Nanobody edits against a Bacteroidota AraC/XylS-type helix-turn-helix protein

The target was an HTH araC/xylS-type domain-containing protein from Bacteroidota, possibly a single domain of it: MKCEIADLQRANSLVEILENQKIFINPNLGPAQIAILSGVESGHLERSVLNHLGLSLRELTDMYRVQLASELLKKGAPYKVLYKYSGFRSFSCFESAINDIVY

Starting nanobody, numbered sequentially along the chain rather than by an antibody scheme: QVQLQESGGGLVQAGGSLRLSCAASGSLSNVFLLGWYRQAPGKEREFVAGILPFGYRKYADSVKGRFTISRDNDTVYLQMNSLKPEDTAVYYCAAVLKTGSSGQALAYYWGQGTQVTVSS

Folding the sequences together gives this model.
């Protein structure tokens, strides 16, 4: 009971930070950086997100990055540079994330 | 408010198949996840499968390759193939919505549940 409530609060806080602060644009954002920003140990945060949303922290972050990339593409940005402006470290990371989201 | 009604549960032999349905009604704007969770006796409720933004579909490792989630308008389906006794649980449809402009994150809505029992 206590763990379930705390898990919900951790998942809710992360989604709020990602959507409102757009921290996903930072390509160095990984589990350690996410934990620092959320104030929660990374293992607890990872479990909370997985338990309540079915996603790893990387998957959650990449989902927002791909959404931004899609918006930039609609505004005319060239496909080859989308990774840079949406927060991916490399073009291969961007392509990998797209493939995971499709399937 | 969101209302969810599950159907399709029942008793099935191991190796068999079931298809669960969830009729969703009410305000579904700002949906973050539409999907399925399950709870076996004496265990915590666990994520099974969900439809996330941008058409992303996610499955728990224990059901990958056997379960398929799909959506048709306001109805969400879970096709469960190659069922095992350990899949026995009450299955809940869930809608997870992003709350308003304040960023209070997520609000969870649950159906009443439908029992799935897999006999050996």
């Amino acid at each position: 009971m206590k763990c379930e409530i705390a898990d919900l609060q951790r998942a809710n806080s992360l989604v709020e930070i990602l959507e409102n602060q757009k921290i996903f644009i930072n390509p160095n954002l990984g589990p350690a950086q996410i934990a620092i920003l959320s104030g929660v140990e990374s293992g607890h945060l990872e479990r909370s997100v997985l338990n309540h949303l079915g996603l790893s922290l990387r998957e959650l972050t990449d989902m927002y990055r791909v959404q931004l990339a899609s918006e930039l593409l609609k505004k005319g940005a060239p496909y080859k540079v989308l990774y840079k402006y949406s927060g991916f470290r490399s073009f291969s990371c961007f392509e990998s994330a797209i493939n995971d989201i499709v399937y | 408010q969101v209302q969810l009604q599950e159907s399709g549960g029942g008793l099935v032999q191991a190796g068999g198949s079931l298809r669960l349905s969830c009729a969703a009604s009410g305000s579904l704007s700002n949906v973050f996840l539409l999907g399925w969770y399950r709870q076996a006796p004496g265990k915590e409720r666990e994520f099974v499968a969900g439809i996330l933004p941008f058409g992303y579909r996610k499955y728990a490792d224990s059901v990958k390759g056997r379960f398929t989630i799909s959506r048709d308008n306001d109805t969400v389906y879970l096709q469960m193939n190659s069922l095992k006794p350990e899949d026995t649980a009450v299955y809940y449809c869930a809608a997870v919505l992003k709350t308003g402009s304040s960023g209070q994150a997520l609000a969870y809505y649950w159906g009443q549940g439908t029992q799935v029992t897999v006999s050996s």

All structures and effects described here are a structural model's predictions, unverified by measurement.

Variant 1. The binder received tyrosine in place of Phe54 and serine in place of Arg57, both in its CDR2 loop. Neither old residue had assignable contacts, since the starting design could not be placed reliably on the target. Predicted verdict: an impaired binder. The variant could not be placed either, leaving the decline unexplained, and the starting design remained the running best.

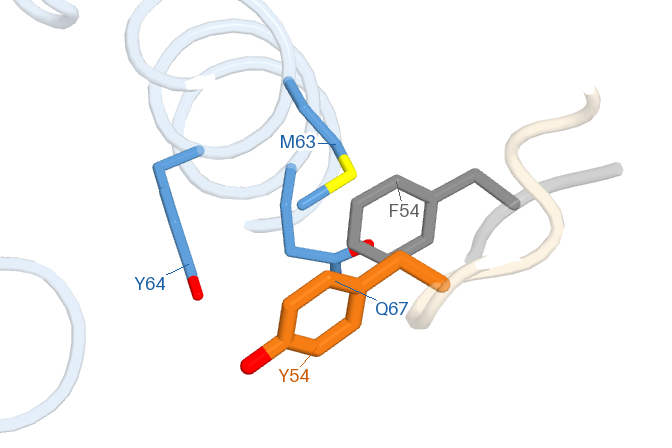
Tyrosine in place of Phe54 near target Met63, Tyr64 and Gln67, with the old side chain gray, the new one orange and target residues blue. Only one of the repeated predictions is pictured each time, with dashes for its possible hydrogen bonds; the text goes by what most predictions agree on, which may be fewer bonds.

Variant 2. Proline went in place of Ser102 in the CDR3 loop, again a residue without assignable contacts. The computed effect was strongly favorable for binding, and this became the running best. The nanobody now had a defined pose, although Pro102 only grazed target Glu16. Proline restricts the backbone, so it probably helped by holding CDR3 in a shape that suited the target.

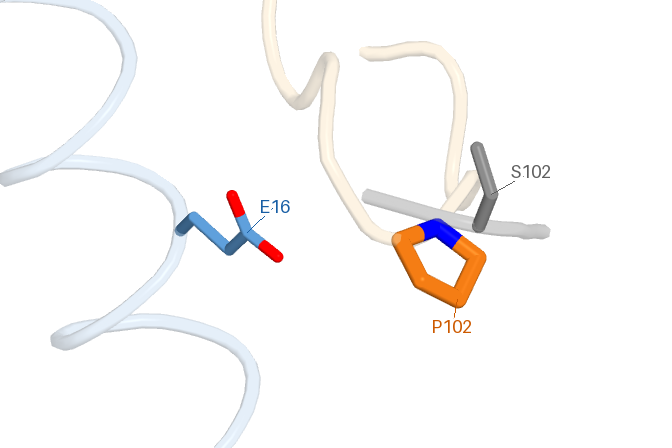
Proline in place of Ser102, with target Glu16.

Variant 3. Proline went in place of Ala105 in CDR3. The alanine lay against target Val15 and Glu16, and its backbone hydrogen-bonded to Asn12. There was reason to expect much weaker binding. The pose shifted, the hydrogen bond disappeared, and Pro105 met target Leu8 and Gln9 instead. Binder Phe54 left target Val66, Ser70 and Ile101 for Tyr64. In this setting, the rigid ring apparently changed how the whole nanobody sat.

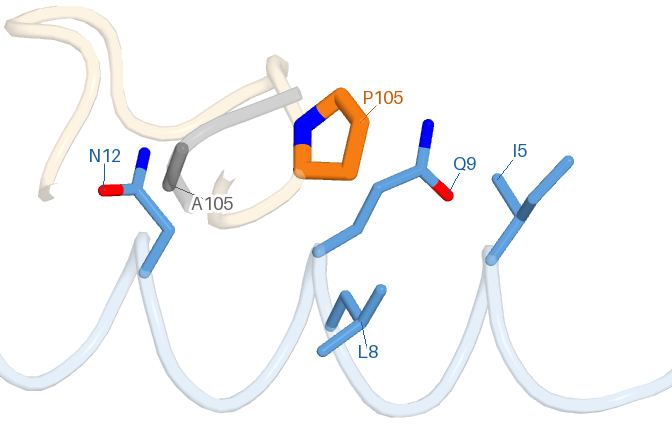
Proline in place of Ala105 with target Ile5, Leu8, Gln9 and Asn12, the old binder laid onto the new pose.

Variant 4. Tyrosine went in place of Phe54, this time alone. The phenylalanine nestled among target Val66, Gln67, Ser70, Ile101 and Val102. Predicted affinity was far lower than for the running best. Tyr54 kept only Gln67, and binder Lys98 lost target Glu19. This largely nonpolar site probably had neither room nor a hydrogen-bond partner for the added hydroxyl.

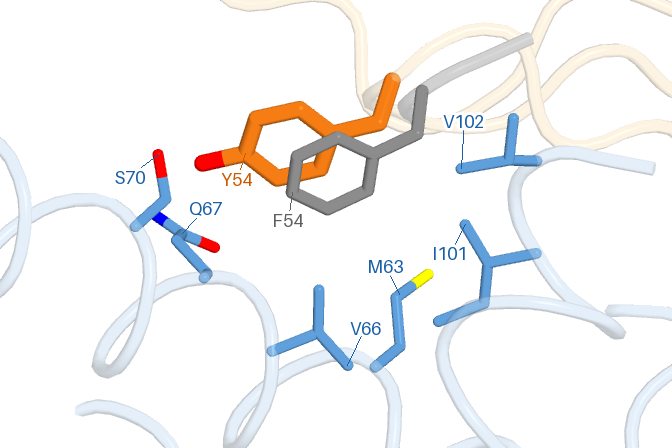
Tyrosine in place of Phe54, with target Met63, Val66, Gln67, Ser70, Ile101 and Val102.

Variant 5. Leucine went in place of Ala105, the small residue by target Asn12, Val15 and Glu16. The modelled verdict was a badly impaired binder. Leu105 kept Val15 and Glu16 and reached Glu19, but lost the backbone bond to Asn12. Binder Phe32 lost target Leu60, and Phe54 lost Val66 and Ser70. The extra bulk may have levered the nanobody away from its hydrophobic contacts.

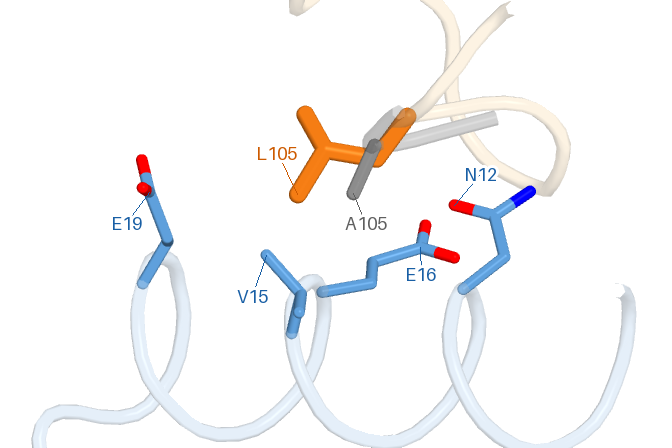
Leucine in place of Ala105, with target Asn12, Val15, Glu16 and Glu19.

Variant 6. Isoleucine went in place of both Phe32 in CDR1 and Leu106 in CDR3. Phe32 covered target Leu53, Leu55, Leu60 and Met63. Leu106 touched target Asn12, Val15 and Leu53, with a backbone hydrogen bond to Asn12. The predicted effect on binding was strongly unfavorable, and no reliable pose remained. Both positions stayed hydrophobic, which suggests that shape mattered, though neither edit could be singled out.

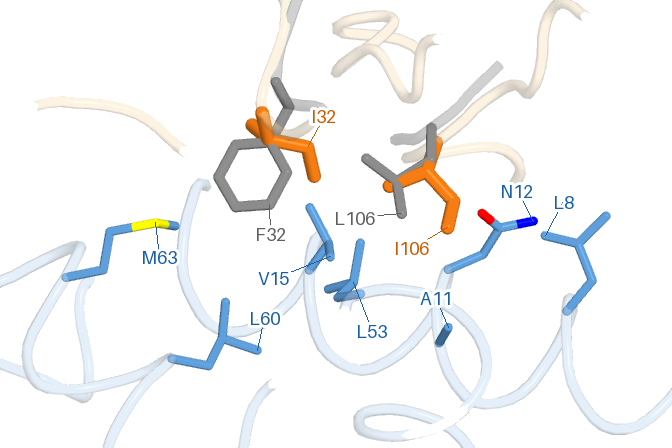
Isoleucine in place of Phe32 and Leu106, with target residues including Asn12, Val15, Leu53, Leu60 and Met63.

Variant 7. Isoleucine went in place of Phe54, the occupant of the target's Val66–Ile101 site, and phenylalanine in place of Tyr56. That CDR2 tyrosine rested on target Leu55, Met63, Asp100 and Ile101 and hydrogen-bonded to Glu59. Binding was expected to be weaker. Ile54 reached only Val66 and Gln67, while Phe56 kept Met63 and Ile101 but had no hydroxyl for Glu59. Either loss could have contributed, and new contacts from binder Glu44 to target Lys2 and binder Lys58 to target Glu59 did not compensate.

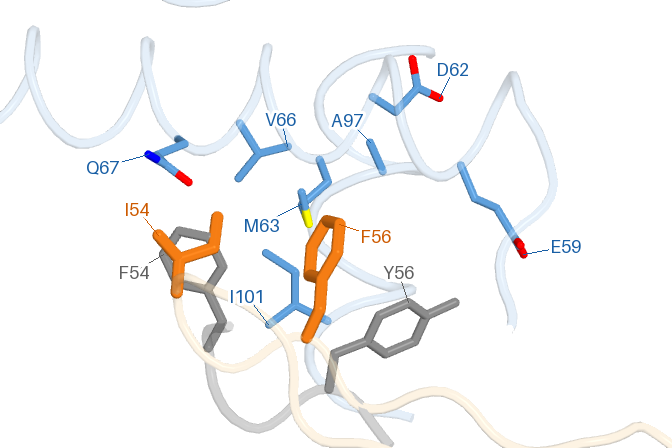
Isoleucine in place of Phe54 and phenylalanine in place of Tyr56, with target residues including Glu59, Met63, Val66, Gln67 and Ile101.

Variant 8. In CDR3, tryptophan went in place of Val96, which brushed target Leu53, and aspartate in place of Tyr108, which leaned on target Leu8. Computed affinity fell far below that of the running best. Trp96 pressed against Leu53, but Asp108 found no lasting partner. The pose shifted, taking binder Phe54 off target Val66, Ser70 and Ile101. Crowding at 96, a charge beside a leucine, or both could have been responsible.

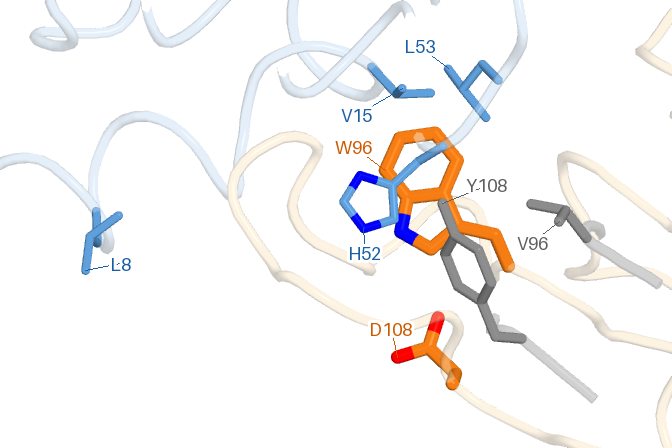
Tryptophan in place of Val96 and aspartate in place of Tyr108, with target Leu8, Val15, His52 and Leu53.

Variant 9. Lysine went in place of Ala105, beside target Asn12, Val15 and Glu16. Predicted verdict: a severely impaired binder. Lys105 kept Glu16 and the backbone bond to Asn12, and added a hydrogen bond to target Asn20. However, it left Val15, and binder Phe54 lost target Ile101 and Val102. As with leucine, a longer side chain seemed to gain locally while disturbing the wider fit.

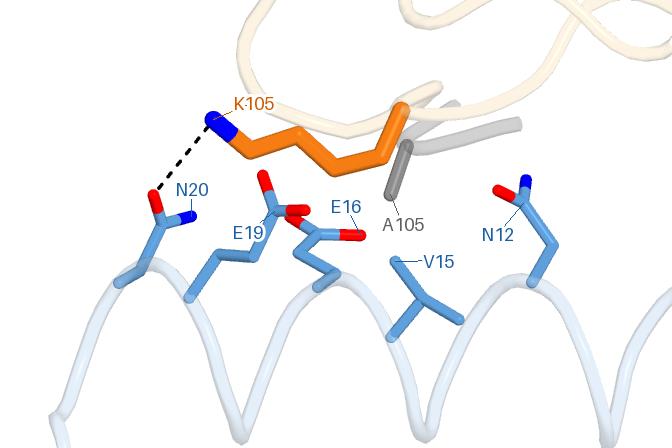
Lysine in place of Ala105, with target Asn12, Val15, Glu16, Glu19 and Asn20.

Variant 10. Asparagine went in place of Gln104, a CDR3 residue in light contact with target Asn12 and Glu16. The modelled effect was about neutral for binding, and the edit was not kept. Asn104 skimmed the same residues, so the length of this amide side chain probably mattered little.

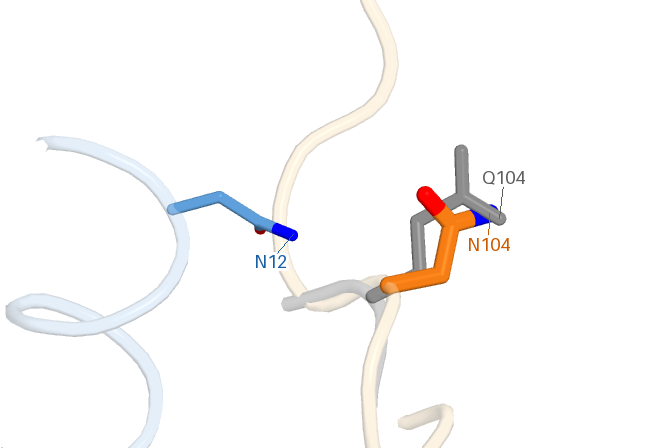
Asparagine in place of Gln104, with target Asn12.

Variant 11. Glutamate went in place of Tyr56, the hydrogen-bond partner of target Glu59, and phenylalanine in place of Tyr108, next to target Leu8. There was reason to expect far weaker binding. Phe108 still touched Leu8, whereas Glu56 gave up the ring's contacts and brought a negative charge close to Glu59. Repulsion and lost packing at 56 seemed the likelier cause, although the edits were not separated.

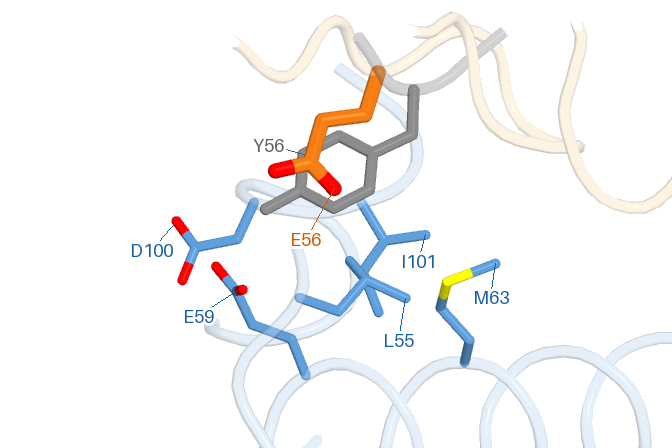
Glutamate in place of Tyr56, with target Leu55, Glu59, Met63, Asp100 and Ile101.

Variant 12. Methionine went in place of Tyr108, whose partner was target Leu8. Against the running best, predicted affinity was much lower. Met108 lay against target His52 instead, while binder Phe32 lost target Leu60 and Phe54 lost Val66 and Ser70. The tyrosine may have braced the whole pose in a way a flexible chain could not.

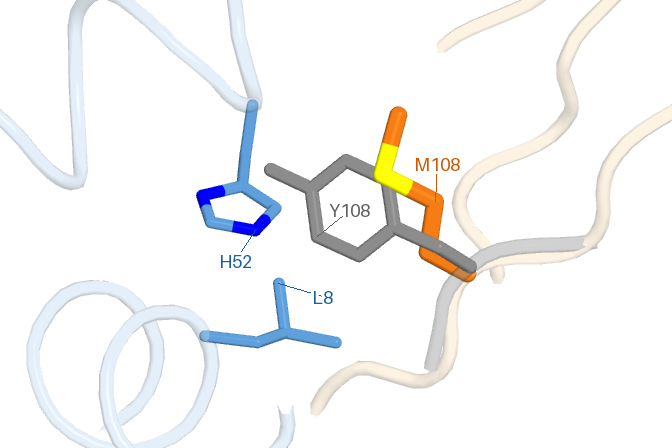
Methionine in place of Tyr108 with target Leu8 and His52, the old binder laid onto the new pose.

Variant 13. Threonine went in place of Leu106, which touched target Asn12, Val15 and Leu53, and valine in place of Tyr108, which touched Leu8. The computed verdict was a greatly impaired binder, with no dependable placement on the target. Shortening both side chains probably removed too much of CDR3's nonpolar contact surface, but each edit's share was unknown.

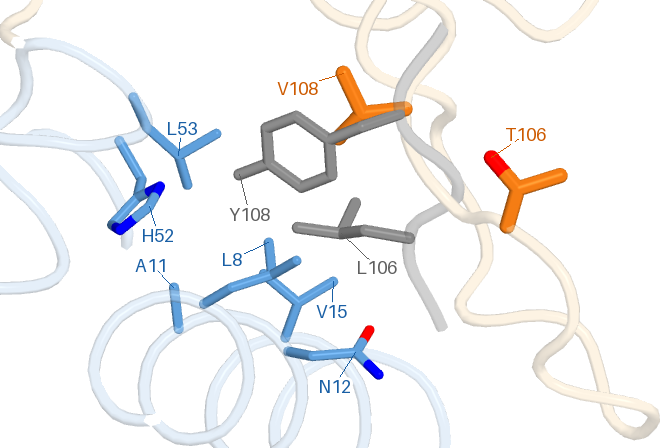
Threonine in place of Leu106 and valine in place of Tyr108 near target Leu8, Asn12, Val15 and Leu53, the variant laid onto the earlier design's pose.

Variant 14. Isoleucine went in place of Leu33 in CDR1, and arginine in place of Lys58 in CDR2. Leu33 touched target Leu53, while Lys58 lay along target Leu55 and formed a salt bridge with Glu59. The predicted effect was strongly unfavorable for binding. Those contacts survived, and Arg58 added a hydrogen bond to the target's Gly54 backbone. Elsewhere, binder Tyr56 lost its bond to target Glu59, Phe54 lost Val102, and Lys98 lost Glu19. Arginine may have disturbed Tyr56 at their shared glutamate, but the contacts did not clearly explain so large a drop.

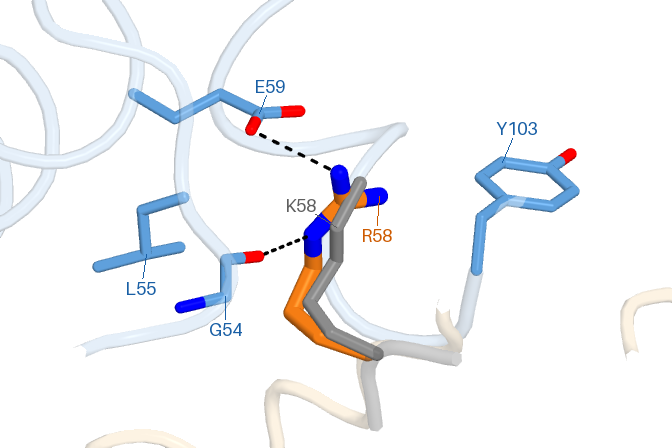
Arginine in place of Lys58, with target Gly54, Leu55, Glu59 and Tyr103.

Variant 15. Threonine went in place of Tyr108, the ring against target Leu8. Much weaker binding was to be expected. Thr108 hardly reached Leu8, and binder Phe54 again came off target Val66, Ser70 and Ile101. Together with the methionine result, this suggested that a large ring at 108 supported contacts across the interface.

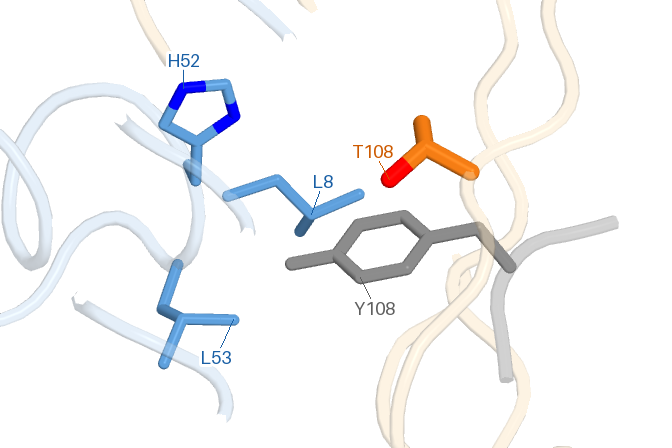
Threonine in place of Tyr108, with target Leu8, His52 and Leu53.

Variant 16. Lysine went in place of Gly103, whose CDR3 backbone hydrogen-bonded to target Glu16. Modelled affinity was far below the running best's. Despite its complementary charge, Lys103 made no persistent target contact. Binder Phe54 also lost target Val102, and Tyr56 lost Met63. The loop probably needed a backbone conformation that glycine adopts more easily than other residues.

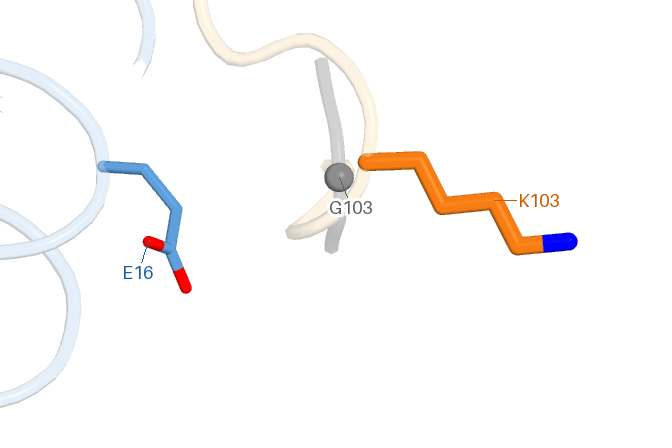
Lysine in place of Gly103, with target Glu16.

Variant 17. Tyrosine went in place of Leu52 in CDR2, which touched target Leu55 and Met63, and proline in place of Ala105, by target Asn12, Val15 and Glu16. Predicted verdict: an improved binder, and the new running best. Tyr52 kept the leucine's partners, added target Leu53 and hydrogen-bonded to that residue's backbone. Pro105 sat against Asn12, Val15 and Glu16, although the backbone bonds from binder positions 105 and 106 to Asn12 were lost. Binder Lys98 gained target Tyr64 and a hydrogen bond to Gln67, while Lys58 traded Leu55 for further contact with Glu59. Since the same proline had fared badly alone, Tyr52 probably anchored a pose that could accommodate it. Tyr52 was not tested alone, so the proline's own contribution remained unknown.

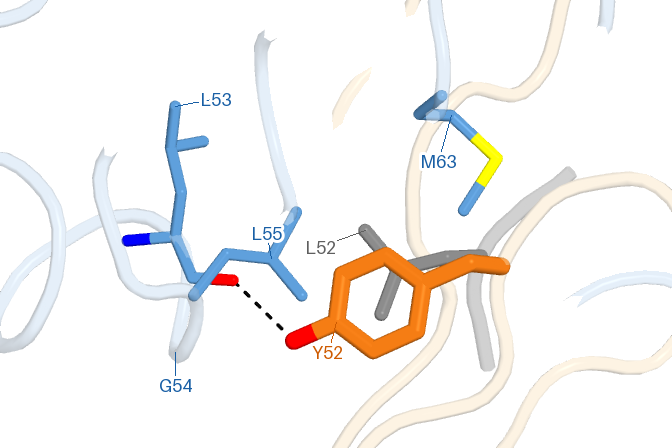
Tyrosine in place of Leu52, with target Leu53, Gly54, Leu55 and Met63.

Variant 18. On this new background, tryptophan went in place of Phe32, which covered target Leu53, Leu55, Leu60 and Met63. Phenylalanine went in place of Leu106, which touched target Val15 and Leu53. The computed effect on binding was strongly unfavorable. Trp32 lost Leu55 but gained Val15 and hydrogen bonds to target Glu19 and Tyr64, and Phe106 exchanged Leu53 for Asn12. Binder Phe54 lost target Val66 and Val102, and Tyr56 lost its bond to Glu59. One or both larger rings may have pushed CDR2 out of position.

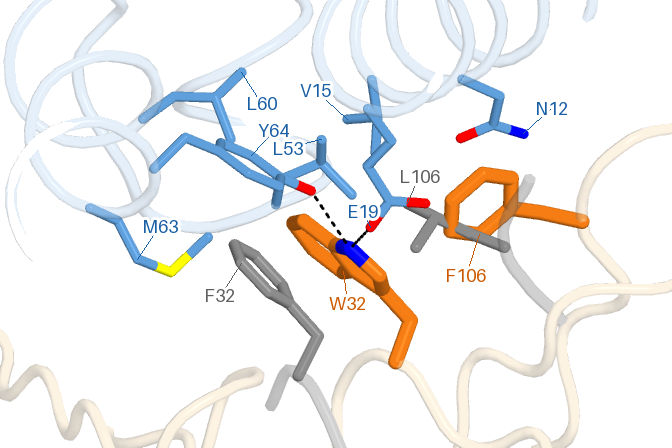
Tryptophan in place of Phe32 and phenylalanine in place of Leu106, with target residues including Val15, Glu19, Leu53, Met63 and Tyr64.

Variant 19. Lysine went in place of Arg57, a CDR2 residue with no lasting target contact. There was reason to expect neither stronger nor weaker binding, and the edit was not kept. Lys57 also stayed clear of the target, though neighboring Lys58 regained target Leu55. Keeping the charge at a position outside the interface probably changed little.

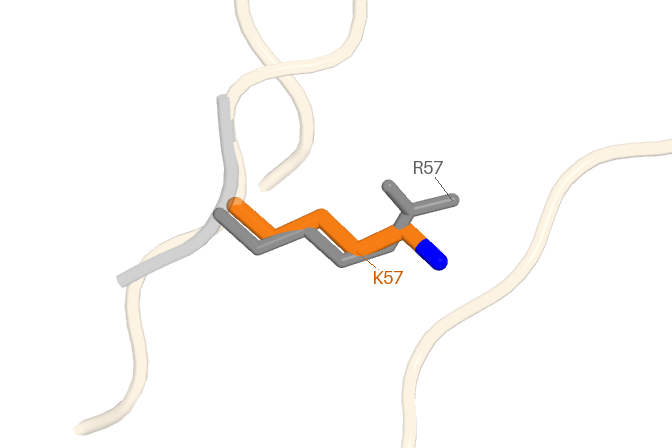
Lysine in place of Arg57, with no target residue close enough to be drawn.

The best design overall was variant 17, carrying Tyr52, Pro102 and Pro105. It was predicted to bind far better than the starting design, with moderate confidence in the modelled interface.

Final sequence: QVQLQESGGGLVQAGGSLRLSCAASGSLSNVFLLGWYRQAPGKEREFVAGIYPFGYRKYADSVKGRFTISRDNDTVYLQMNSLKPEDTAVYYCAAVLKTGSPGQPLAYYWGQGTQVTVSS

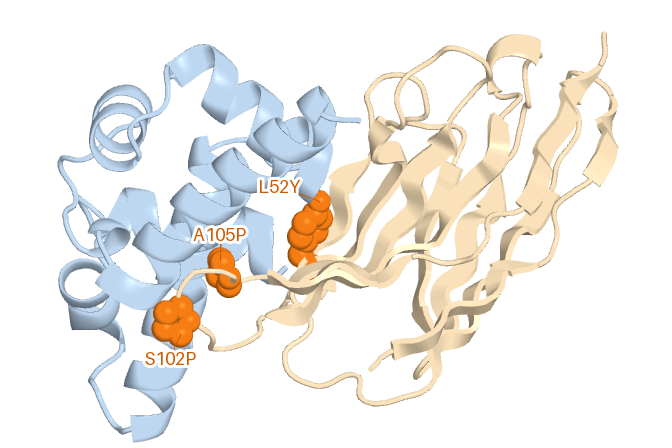
The whole final complex, with the target pale blue, the binder pale orange and side chains that differ from the start as orange spheres.

The predictions favored a binder that covered the target's nonpolar surface with closely fitting side chains. Binder Phe32, Leu33, Tyr52 and Leu106 surrounded target Leu53, with Phe32 and Tyr52 extending to Leu55 and Met63. Position 54 favored phenylalanine for the site around target Val66, Ile101 and Val102, and position 108 favored a large ring, tyrosine in the best design, against Leu8. The favored polar contacts ran from binder Tyr52 to the target's Leu53 backbone, from Tyr56 and Lys58 to Glu59, and from Lys98 to Glu19 and Gln67. In the framework, never edited, Tyr37 bonded to the target's His52 backbone and Arg45 paired with Glu4.

In CDR3, the predictions favored proline at 102, glycine at 103 and a compact residue at 105, where proline succeeded only alongside Tyr52. Conservative changes at 57 and 104 were tolerated. The predictions argued against a hydroxyl at 54, long side chains at 105, smaller replacements at 108 and, less certainly, a negative charge at 56 or reshaping 32 and 106 together. A new local contact seldom paid off when binder Phe54 lost part of its site.